Substitutions in a minibinder against a cyclic nucleotide-binding domain-containing protein

The target was a cyclic nucleotide-binding domain-containing protein from Alphaproteobacteria.

Target sequence: MEQILVAAATLPVSVLGPRAVLVNEGARTGKLYILKSGDLEVVRDGSTVAAIGDPGSVIGDMSALLDLPHSATVRTRNGAEVHVADDADAFLDAHPAAARHIAKLLAARLHKTTALLVDMRRQAKVREDQVMFDKIFALLE

Starting binder sequence: SSEEAEELYRRFAEVMASENAKEMVEFKEEAKKLEKTTDDPELRDLARRFVRFIEIYFYITFRWV

Predicted structure:
């Protein structure tokens, strides 16, 4: 069992039916959510742009750690059970192994994002490929 | 053909400039279909690259809520 799920076992579980909203775009709640079971989707501009289905997946870590609004709506697809930390900071302070796990997740995300950007730059062949690459860099600013 | 490839690229550029996730999803699905149905290798390769670009864009931009 992942150490994040061990820590999350101390948290209340919210049981959500199909297409139920977990977080709304623009909300700033300070909460952290950990997927116990089921599946979630990330929605922006009315369309699903990502899926989240692995138990132990963390939602709201960027918003809570950076004190920023949620960048998209997250909702269930077919239903889900989620562990809810009403106070993300208190949960992470009480559970150093969970905080270390999130640090590892963020490091892996950065590593993968960096690798993808390097690969895309290496494959750029024409002026218009460079325009696509420039748009990604503009988002990182 | 070169004409079809240029048109696909223009549409891709317009979609990405819109910054609208719905339009990006719709274009990605169109490009996936084109990749499967075209017998033009230049157009197939371009469609594959645009699908990959949009998938990377979504990973960077939206996967981390």
């Amino acid at each position: 069992m992942e150490q994040i799920l061990v820590a999350a076992a101390t948290l209340p579980v919210s049981v959500l039916g199909p297409r139920a909203v977990l977080v709304n775009e623009g909300a700033r709640t300070g909460k952290l959510y950990i997927l116990k079971s089921g599946d979630l989707e990330v929605v922006r501009d009315g369309s699903t742009v990502a899926a989240i289905g692995d138990p132990g997946s963390v939602i709201g870590d960027m918003s809570a750690l950076l004190d920023l609004p949620h960048s998209a709506t997250v909702r269930t697809r077919n239903g889900a059970e989620v562990h809810v930390a009403d106070d993300a900071d208190a949960f992470l302070d009480a559970h150093p192994a969970a905080a270390r796990h999130i640090a590892k997740l963020l490091a892996a995300r950065l590593h993968k994002t960096t690798a993808l950007l390097v690969d895309m730059r290496r494959q750029a062949k024409v002026r218009e490929d460079q325009v696509m690459f420039d748009k990604i860099f503009a988002l990182l600013e | 053909s070169s004409e079809e490839a240029e048109e696909l690229y223009r549409r891709f550029a317009e979609v990405m400039a819109s910054e609208n996730a719905k339009e990006m999803v719709e274009f990605k699905e169109e490009a996936k279909k084109l990749e499967k149905t075209t017998d033009d290798p230049e157009l197939r390769d371009l469609a594959r690259r645009f699908v990959r670009f949009i998938e990377i864009y979504f990973y960077i931009t939206f996967r981390w809520v």

All structures and outcomes here were predicted by computation, and none was tested experimentally.

1. The first variant carried Ile56Val in helix 3 of the binder. The starting design, which served as the template, had no reliable placement on the target, so Ile56 had no assignable partners. The predicted grip neither tightened nor loosened appreciably. Removing one carbon left the placement uncertain, and the template was kept.

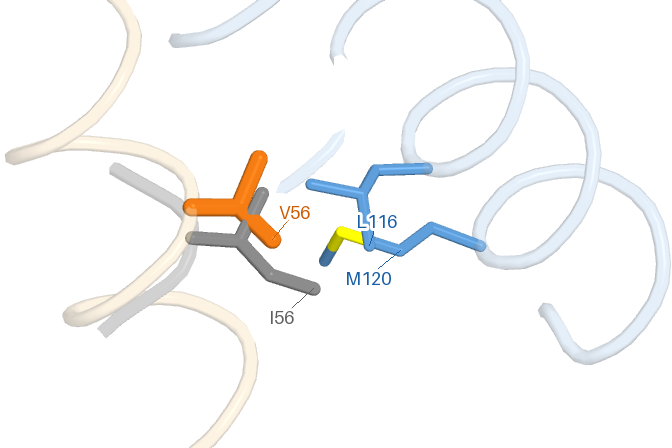
Ile56Val beside target Leu116 and Met120, with the old side chain gray, the new one orange and target residues blue. The close-ups each come from a single predicted structure, whose polar contacts are dashed; the discussion ignores those that don't recur across predictions.

2. Val25Ile in helix 2 was combined with Ile56Val, again at positions without defined contacts. The pair was expected to leave binding about unchanged. These conservative hydrophobic exchanges did not settle the binder's position, and neither was retained.

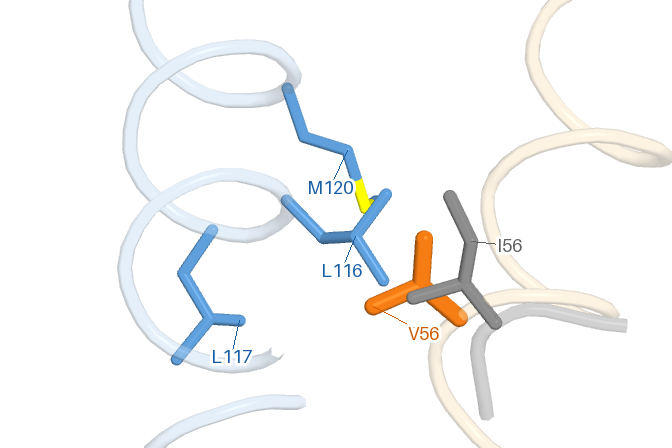
Ile56Val with target Leu116, Leu117 and Met120.

3. Ile56Leu moved the branch point of the same side chain without altering its size. This binder was a predicted hit comparable to the template. It still lacked a credible docking arrangement, and Ile56 stayed.

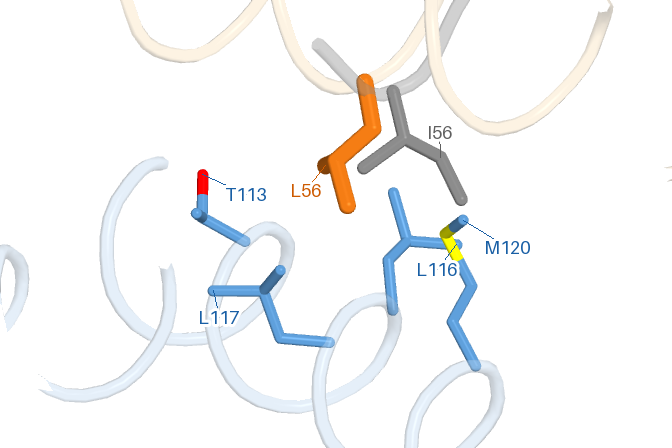
Ile56Leu with target Thr113, Leu116, Leu117 and Met120.

4. Phe58Asp replaced an aromatic ring in helix 3, its partners undefined, with a short acid. The variant was predicted to bind less readily and was discarded. Lost hydrophobic surface may have mattered, but there were no dependable contacts to explain the result.

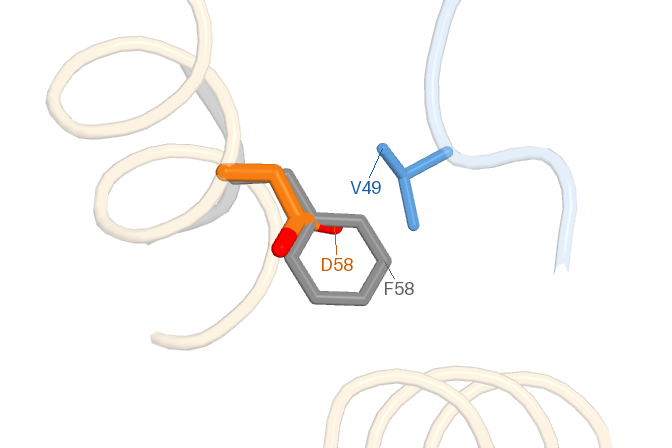
Phe58Asp with target Val49.

5. Tyr9Arg in helix 1 and Lys22Arg in helix 2 replaced two residues with no established partners. Relative to the template, computed affinity was raised. The binder now had a defined position: Arg9 formed a salt bridge with target Glu128, while Arg22 lay against target Asp45 and hydrogen-bonded to its backbone. Arginine's reach and hydrogen-bond donors plausibly suited these acidic sites, although neither substitution was tested alone. Both entered the template.

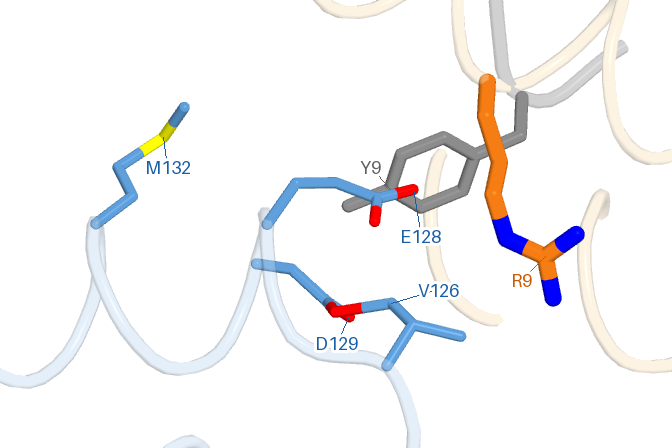
Tyr9Arg with target Val126, Glu128, Asp129 and Met132.

6. Glu19Arg changed a loop residue that grazed target Asp45, and Phe53Met changed a helix 3 residue resting on target Met120 and Met132. The modelled grip tightened, and both were carried forward. Arg19 met target Leu139 and hydrogen-bonded to its backbone, while Met53 kept the Met120 contact. Elsewhere, binder Phe12 reached target Ile136, and binder Arg9 and Asp45 formed salt bridges with target Asp129 and Lys125, respectively. Either the new loop anchor or methionine's flexibility could have improved the seating.

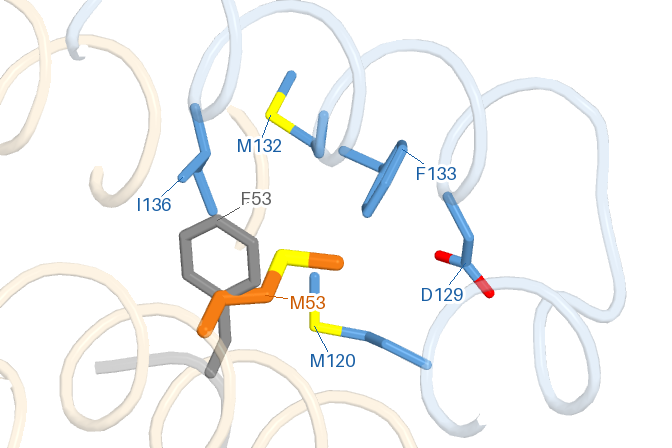
Phe53Met with target Met120, Met132, Phe133 and Ile136.

7. Ala21Gly was paired with Phe58Leu. Binder Ala21, in helix 2, had nestled against target Arg44 and Asp45, with a backbone hydrogen bond to the latter, and Phe58 had covered target Val49. The pair was expected to weaken binding greatly and was rejected. The binder could no longer be placed reliably. Glycine may have loosened the helix, or leucine may have covered the valine poorly.

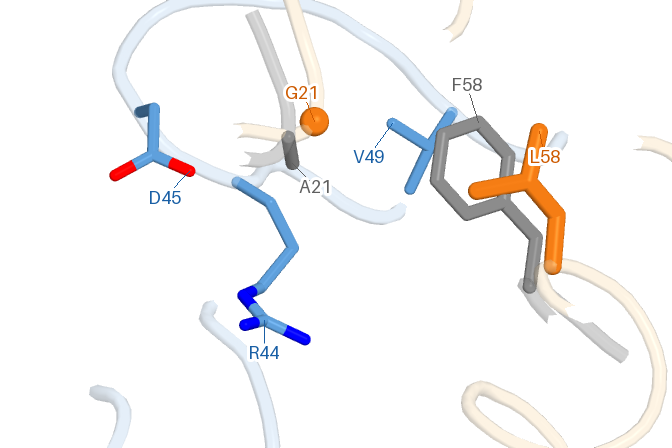
Ala21Gly and Phe58Leu with target Arg44, Asp45 and Val49.

8. Arg19Glu reversed the charge of the residue touching target Leu139, while Ala21Val enlarged the one beside target Arg44 and Asp45. The variant was predicted to be a far weaker hit than the template, which was kept. No dependable binding geometry remained. Losing the arginine anchor or crowding the alanine site could have been responsible, though Glu19 had allowed a defined placement in variant 5.

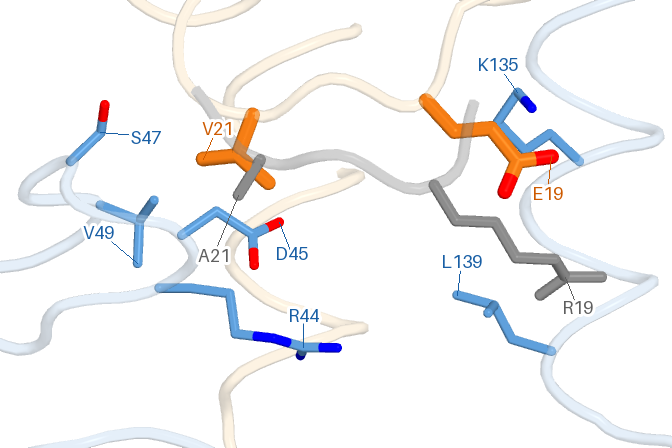
Ala21Val and Arg19Glu with target Arg44, Asp45, Lys135 and Leu139.

9. Ala13Leu enlarged a helix 1 residue that only brushed target Met132. The binder was predicted to bind about as before. Leucine lay against target Met132 and Lys135, but the added contact brought no evident benefit, and the template stood.

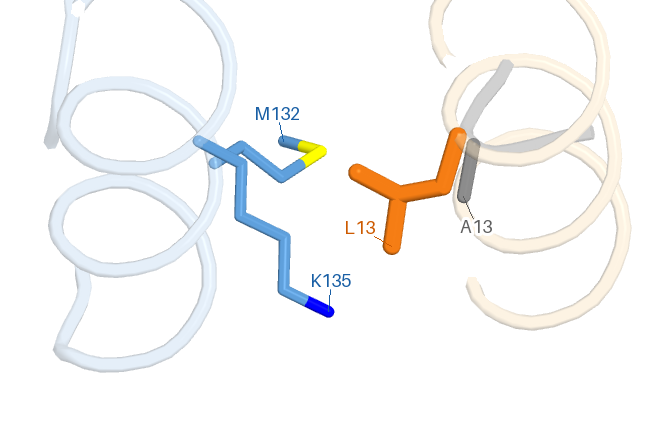
Ala13Leu with target Met132 and Lys135.

10. Ala17Glu altered a helix 1 residue with no persistent partner, and Arg52Trp replaced a helix 3 residue salt-bridged to target Asp119. Predicted affinity rose above the template's, and both were adopted. Glu17 paired with target Lys135, and Trp52 spread across target Asp119, Met120 and Gln123. Binder Asp45 switched from target Lys125 to Arg127, while binder Arg49 left target Gln123. The new charge pair, the broad indole surface or both may have outweighed the lost interactions.

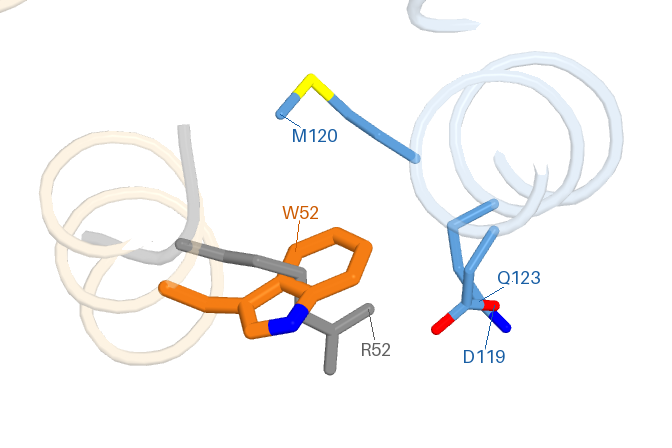
Arg52Trp with target Asp119, Met120 and Gln123.

11. Ala13Leu returned alongside Phe50Ile in helix 3. In this template, Ala13 touched target Lys135 and Phe50 touched target Met132. The predicted grip tightened, making this variant the template. Leu13 spanned target Val131, Met132 and Lys135, Ile50 retained Met132, and binder Met16 shifted from target Ile136 to Lys135. Binder Arg9 lost its bridge to target Asp129. Since Leu13 alone had made little difference earlier, the gain may have come from Ile50 or from leucine's altered surroundings.

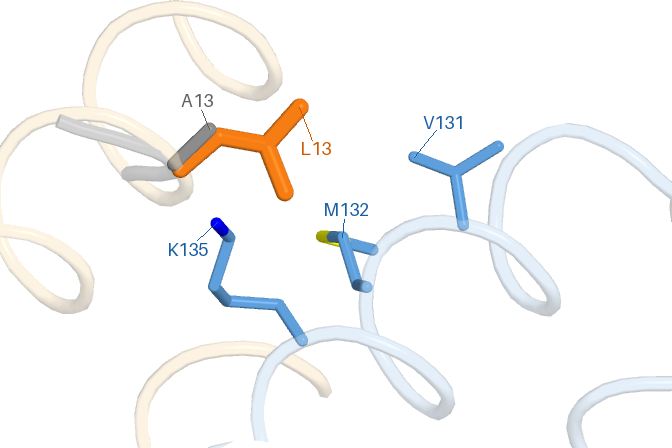
Ala13Leu with target Val131, Met132 and Lys135.

12. Leu13Arg placed a charge at the position facing target Val131, Met132 and Lys135, and Ile56Val trimmed the residue against target Leu116 and Met120. The pair was expected to weaken binding and was not kept. Val56 retained both partners, whereas Arg13 held only Val131. This suggested that arginine was poorly suited to a hydrophobic patch bordered by lysine, although a cost from valine could not be excluded.

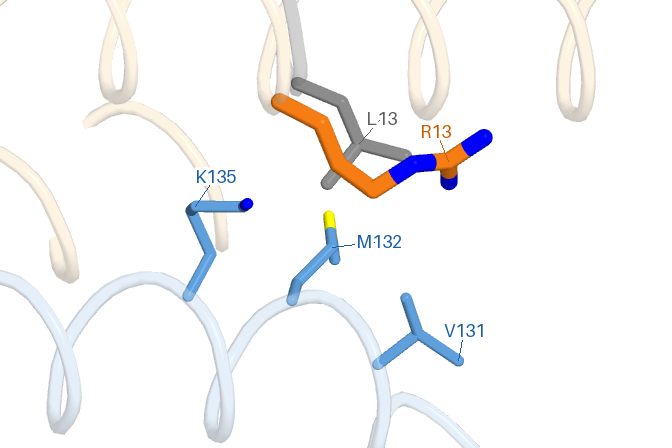
Leu13Arg with target Val131, Met132 and Lys135.

13. Leu13Arg, at that same patch, was next combined with Tyr57Arg in helix 3, where tyrosine had contacted target Ile136, Leu139 and Leu140. The result was a much weaker predicted hit, and the template stayed. Arg13 had no lasting contact, Arg57 kept only Leu140, and binder Met16 and Arg19 both left target Leu139. Two charges probably made poor replacements for side chains covering largely nonpolar surface.

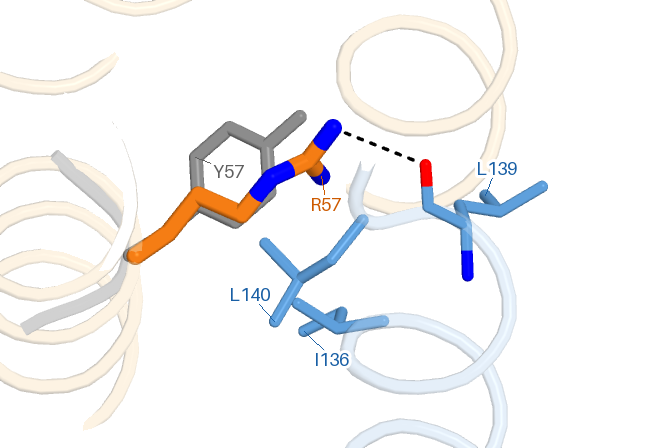
Tyr57Arg with target Ile136, Leu139 and Leu140.

14. Met16Asp changed a helix 1 residue lying across target Lys135 and Leu139. The binder was predicted to bind far less readily, so Met16 was retained. Asp16 touched target Ile136 instead, and binder Leu13, Glu17 and Arg19 lost their respective interactions with target Val131, Lys135 and Leu139. A short acid apparently could not replace methionine's long nonpolar chain, even near a lysine, and the disruption seemed to spread to its neighbours.

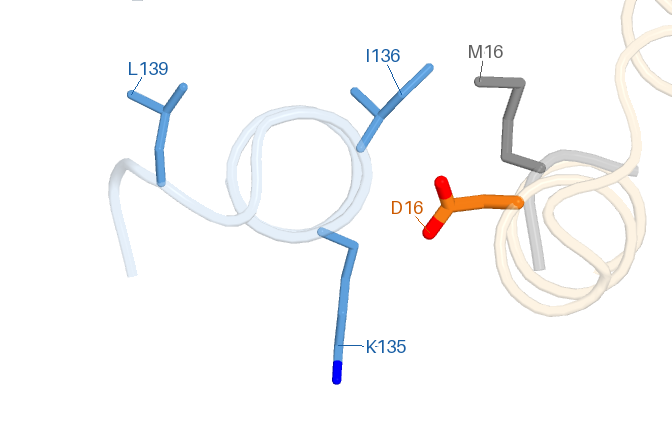
Met16Asp with target Lys135, Ile136 and Leu139.

15. Ala21Arg put a long cation in place of the methyl group beside target Arg44 and Asp45. Computed affinity was lowered, and the template was kept. Arg21 touched both residues but brought its charge close to Arg44. Binder Arg22 and Trp64 lost hydrogen bonds to target Asp45 and Ser71, respectively, and binder Phe58 left target Val49. Repulsion and bulk probably displaced this part of the interface.

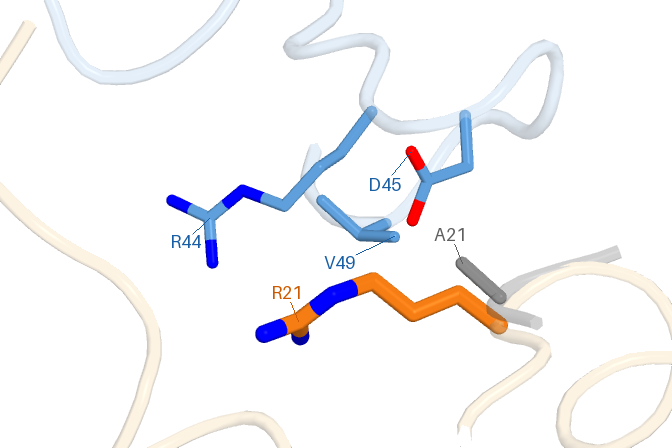
Ala21Arg with target Arg44, Asp45 and Val49.

16. Arg49His replaced a helix 3 residue that formed a salt bridge with target Asp129. The modelled grip tightened, and His49 joined the template. It rested against target Arg127 and hydrogen-bonded to it, while binder Arg9 regained its bridge to Asp129, although binder Ile50 left target Met132. A smaller, mostly neutral side chain may have suited Arg127 while freeing Asp129 for another partner.

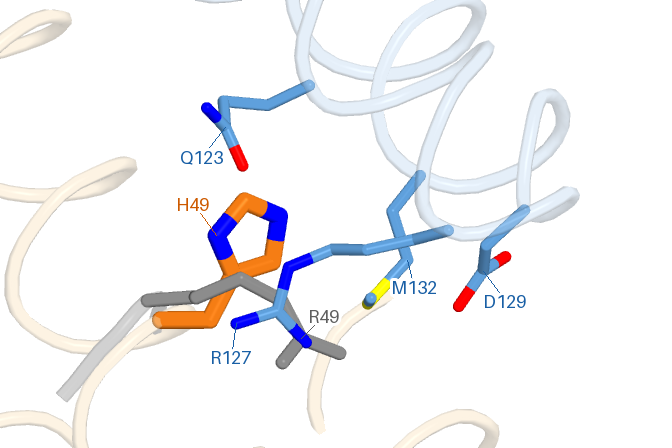
Arg49His with target Gln123, Arg127, Asp129 and Met132.

17. Glu17Asp shortened the acid paired with target Lys135, and Ala21Ile enlarged the residue against target Arg44 and Asp45. Together they were expected to weaken binding, and neither was adopted. Asp17 preserved the salt bridge. Ile21 kept both neighbours but lost the backbone hydrogen bond, and binder Asn20 and Arg22 parted from target Asp45 and Ser47, respectively. Crowding at position 21 seemed the likelier cause, though this variant did not isolate it.

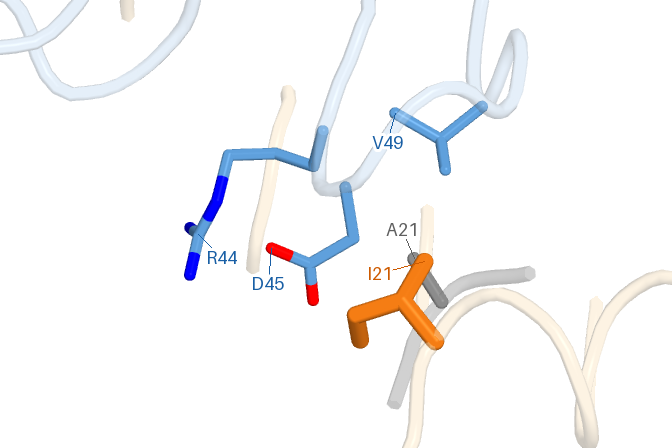
Ala21Ile with target Arg44, Asp45 and Val49.

18. In binder helix 3, Asp45Gly removed the acid paired with target Arg127, and Ile56Glu introduced one facing target Leu116 and Met120. The variant was a far weaker predicted hit and was rejected. Gly45 made no stable contact, Glu56 kept only Leu116, and binder Met16 slipped from target Lys135 and Leu139. The lost bridge, glycine's flexibility and a charge on nonpolar surface could each have contributed.

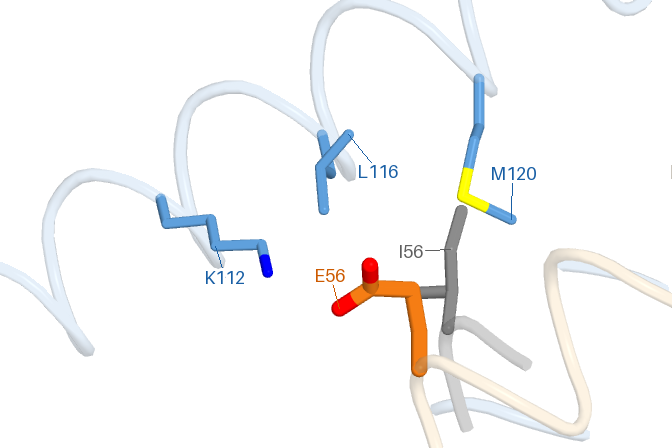
Ile56Glu with target Lys112, Leu116 and Met120.

The best design overall was variant 16, predicted to bind far better than the start and with a confidently modelled interface. It carried Tyr9Arg, Ala13Leu, Ala17Glu, Glu19Arg, Lys22Arg, Arg49His, Phe50Ile, Arg52Trp and Phe53Met.

Final binder sequence: SSEEAEELRRRFLEVMESRNAREMVEFKEEAKKLEKTTDDPELRDLARHIVWMIEIYFYITFRWV

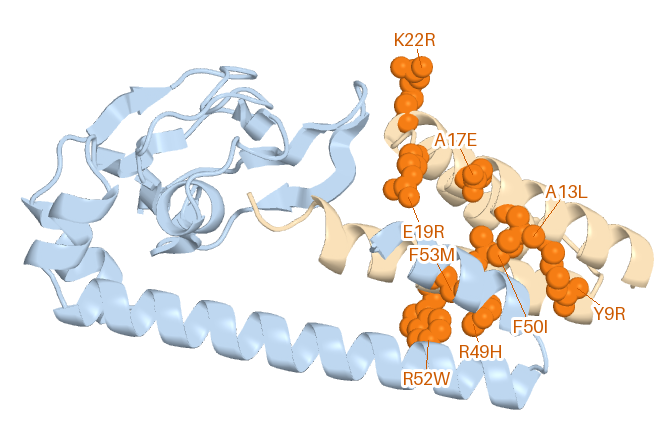
The final complex, with the target pale blue, the binder pale orange and side chains that differ from the start as orange spheres.

The predictions favored hydrophobic coverage of the target's helical surface from Leu116 to Leu140. Binder Phe12, Leu13 and Met16 supplied it from helix 1, and Trp52, Met53, Ile56, Tyr57 and the unvaried Ile60 from helix 3. Around this core, they favored matched polar partners: binder Arg9 with target Asp129, Glu17 with target Lys135, and binder Asp45 and His49 with target Arg127. At the target's strand and loop region, the preferred arrangement had a small alanine at binder position 21, Arg22 bonding to the backbone of target Asp45, and aromatic Phe58 over target Val49.

The predictions disfavored variants with charges at binder positions 13, 16, 56, 57 or 58, or with glycine or larger residues at 21. Because many substitutions came in pairs, the clearest individual support was for Met16, Ala21, His49 and Phe58.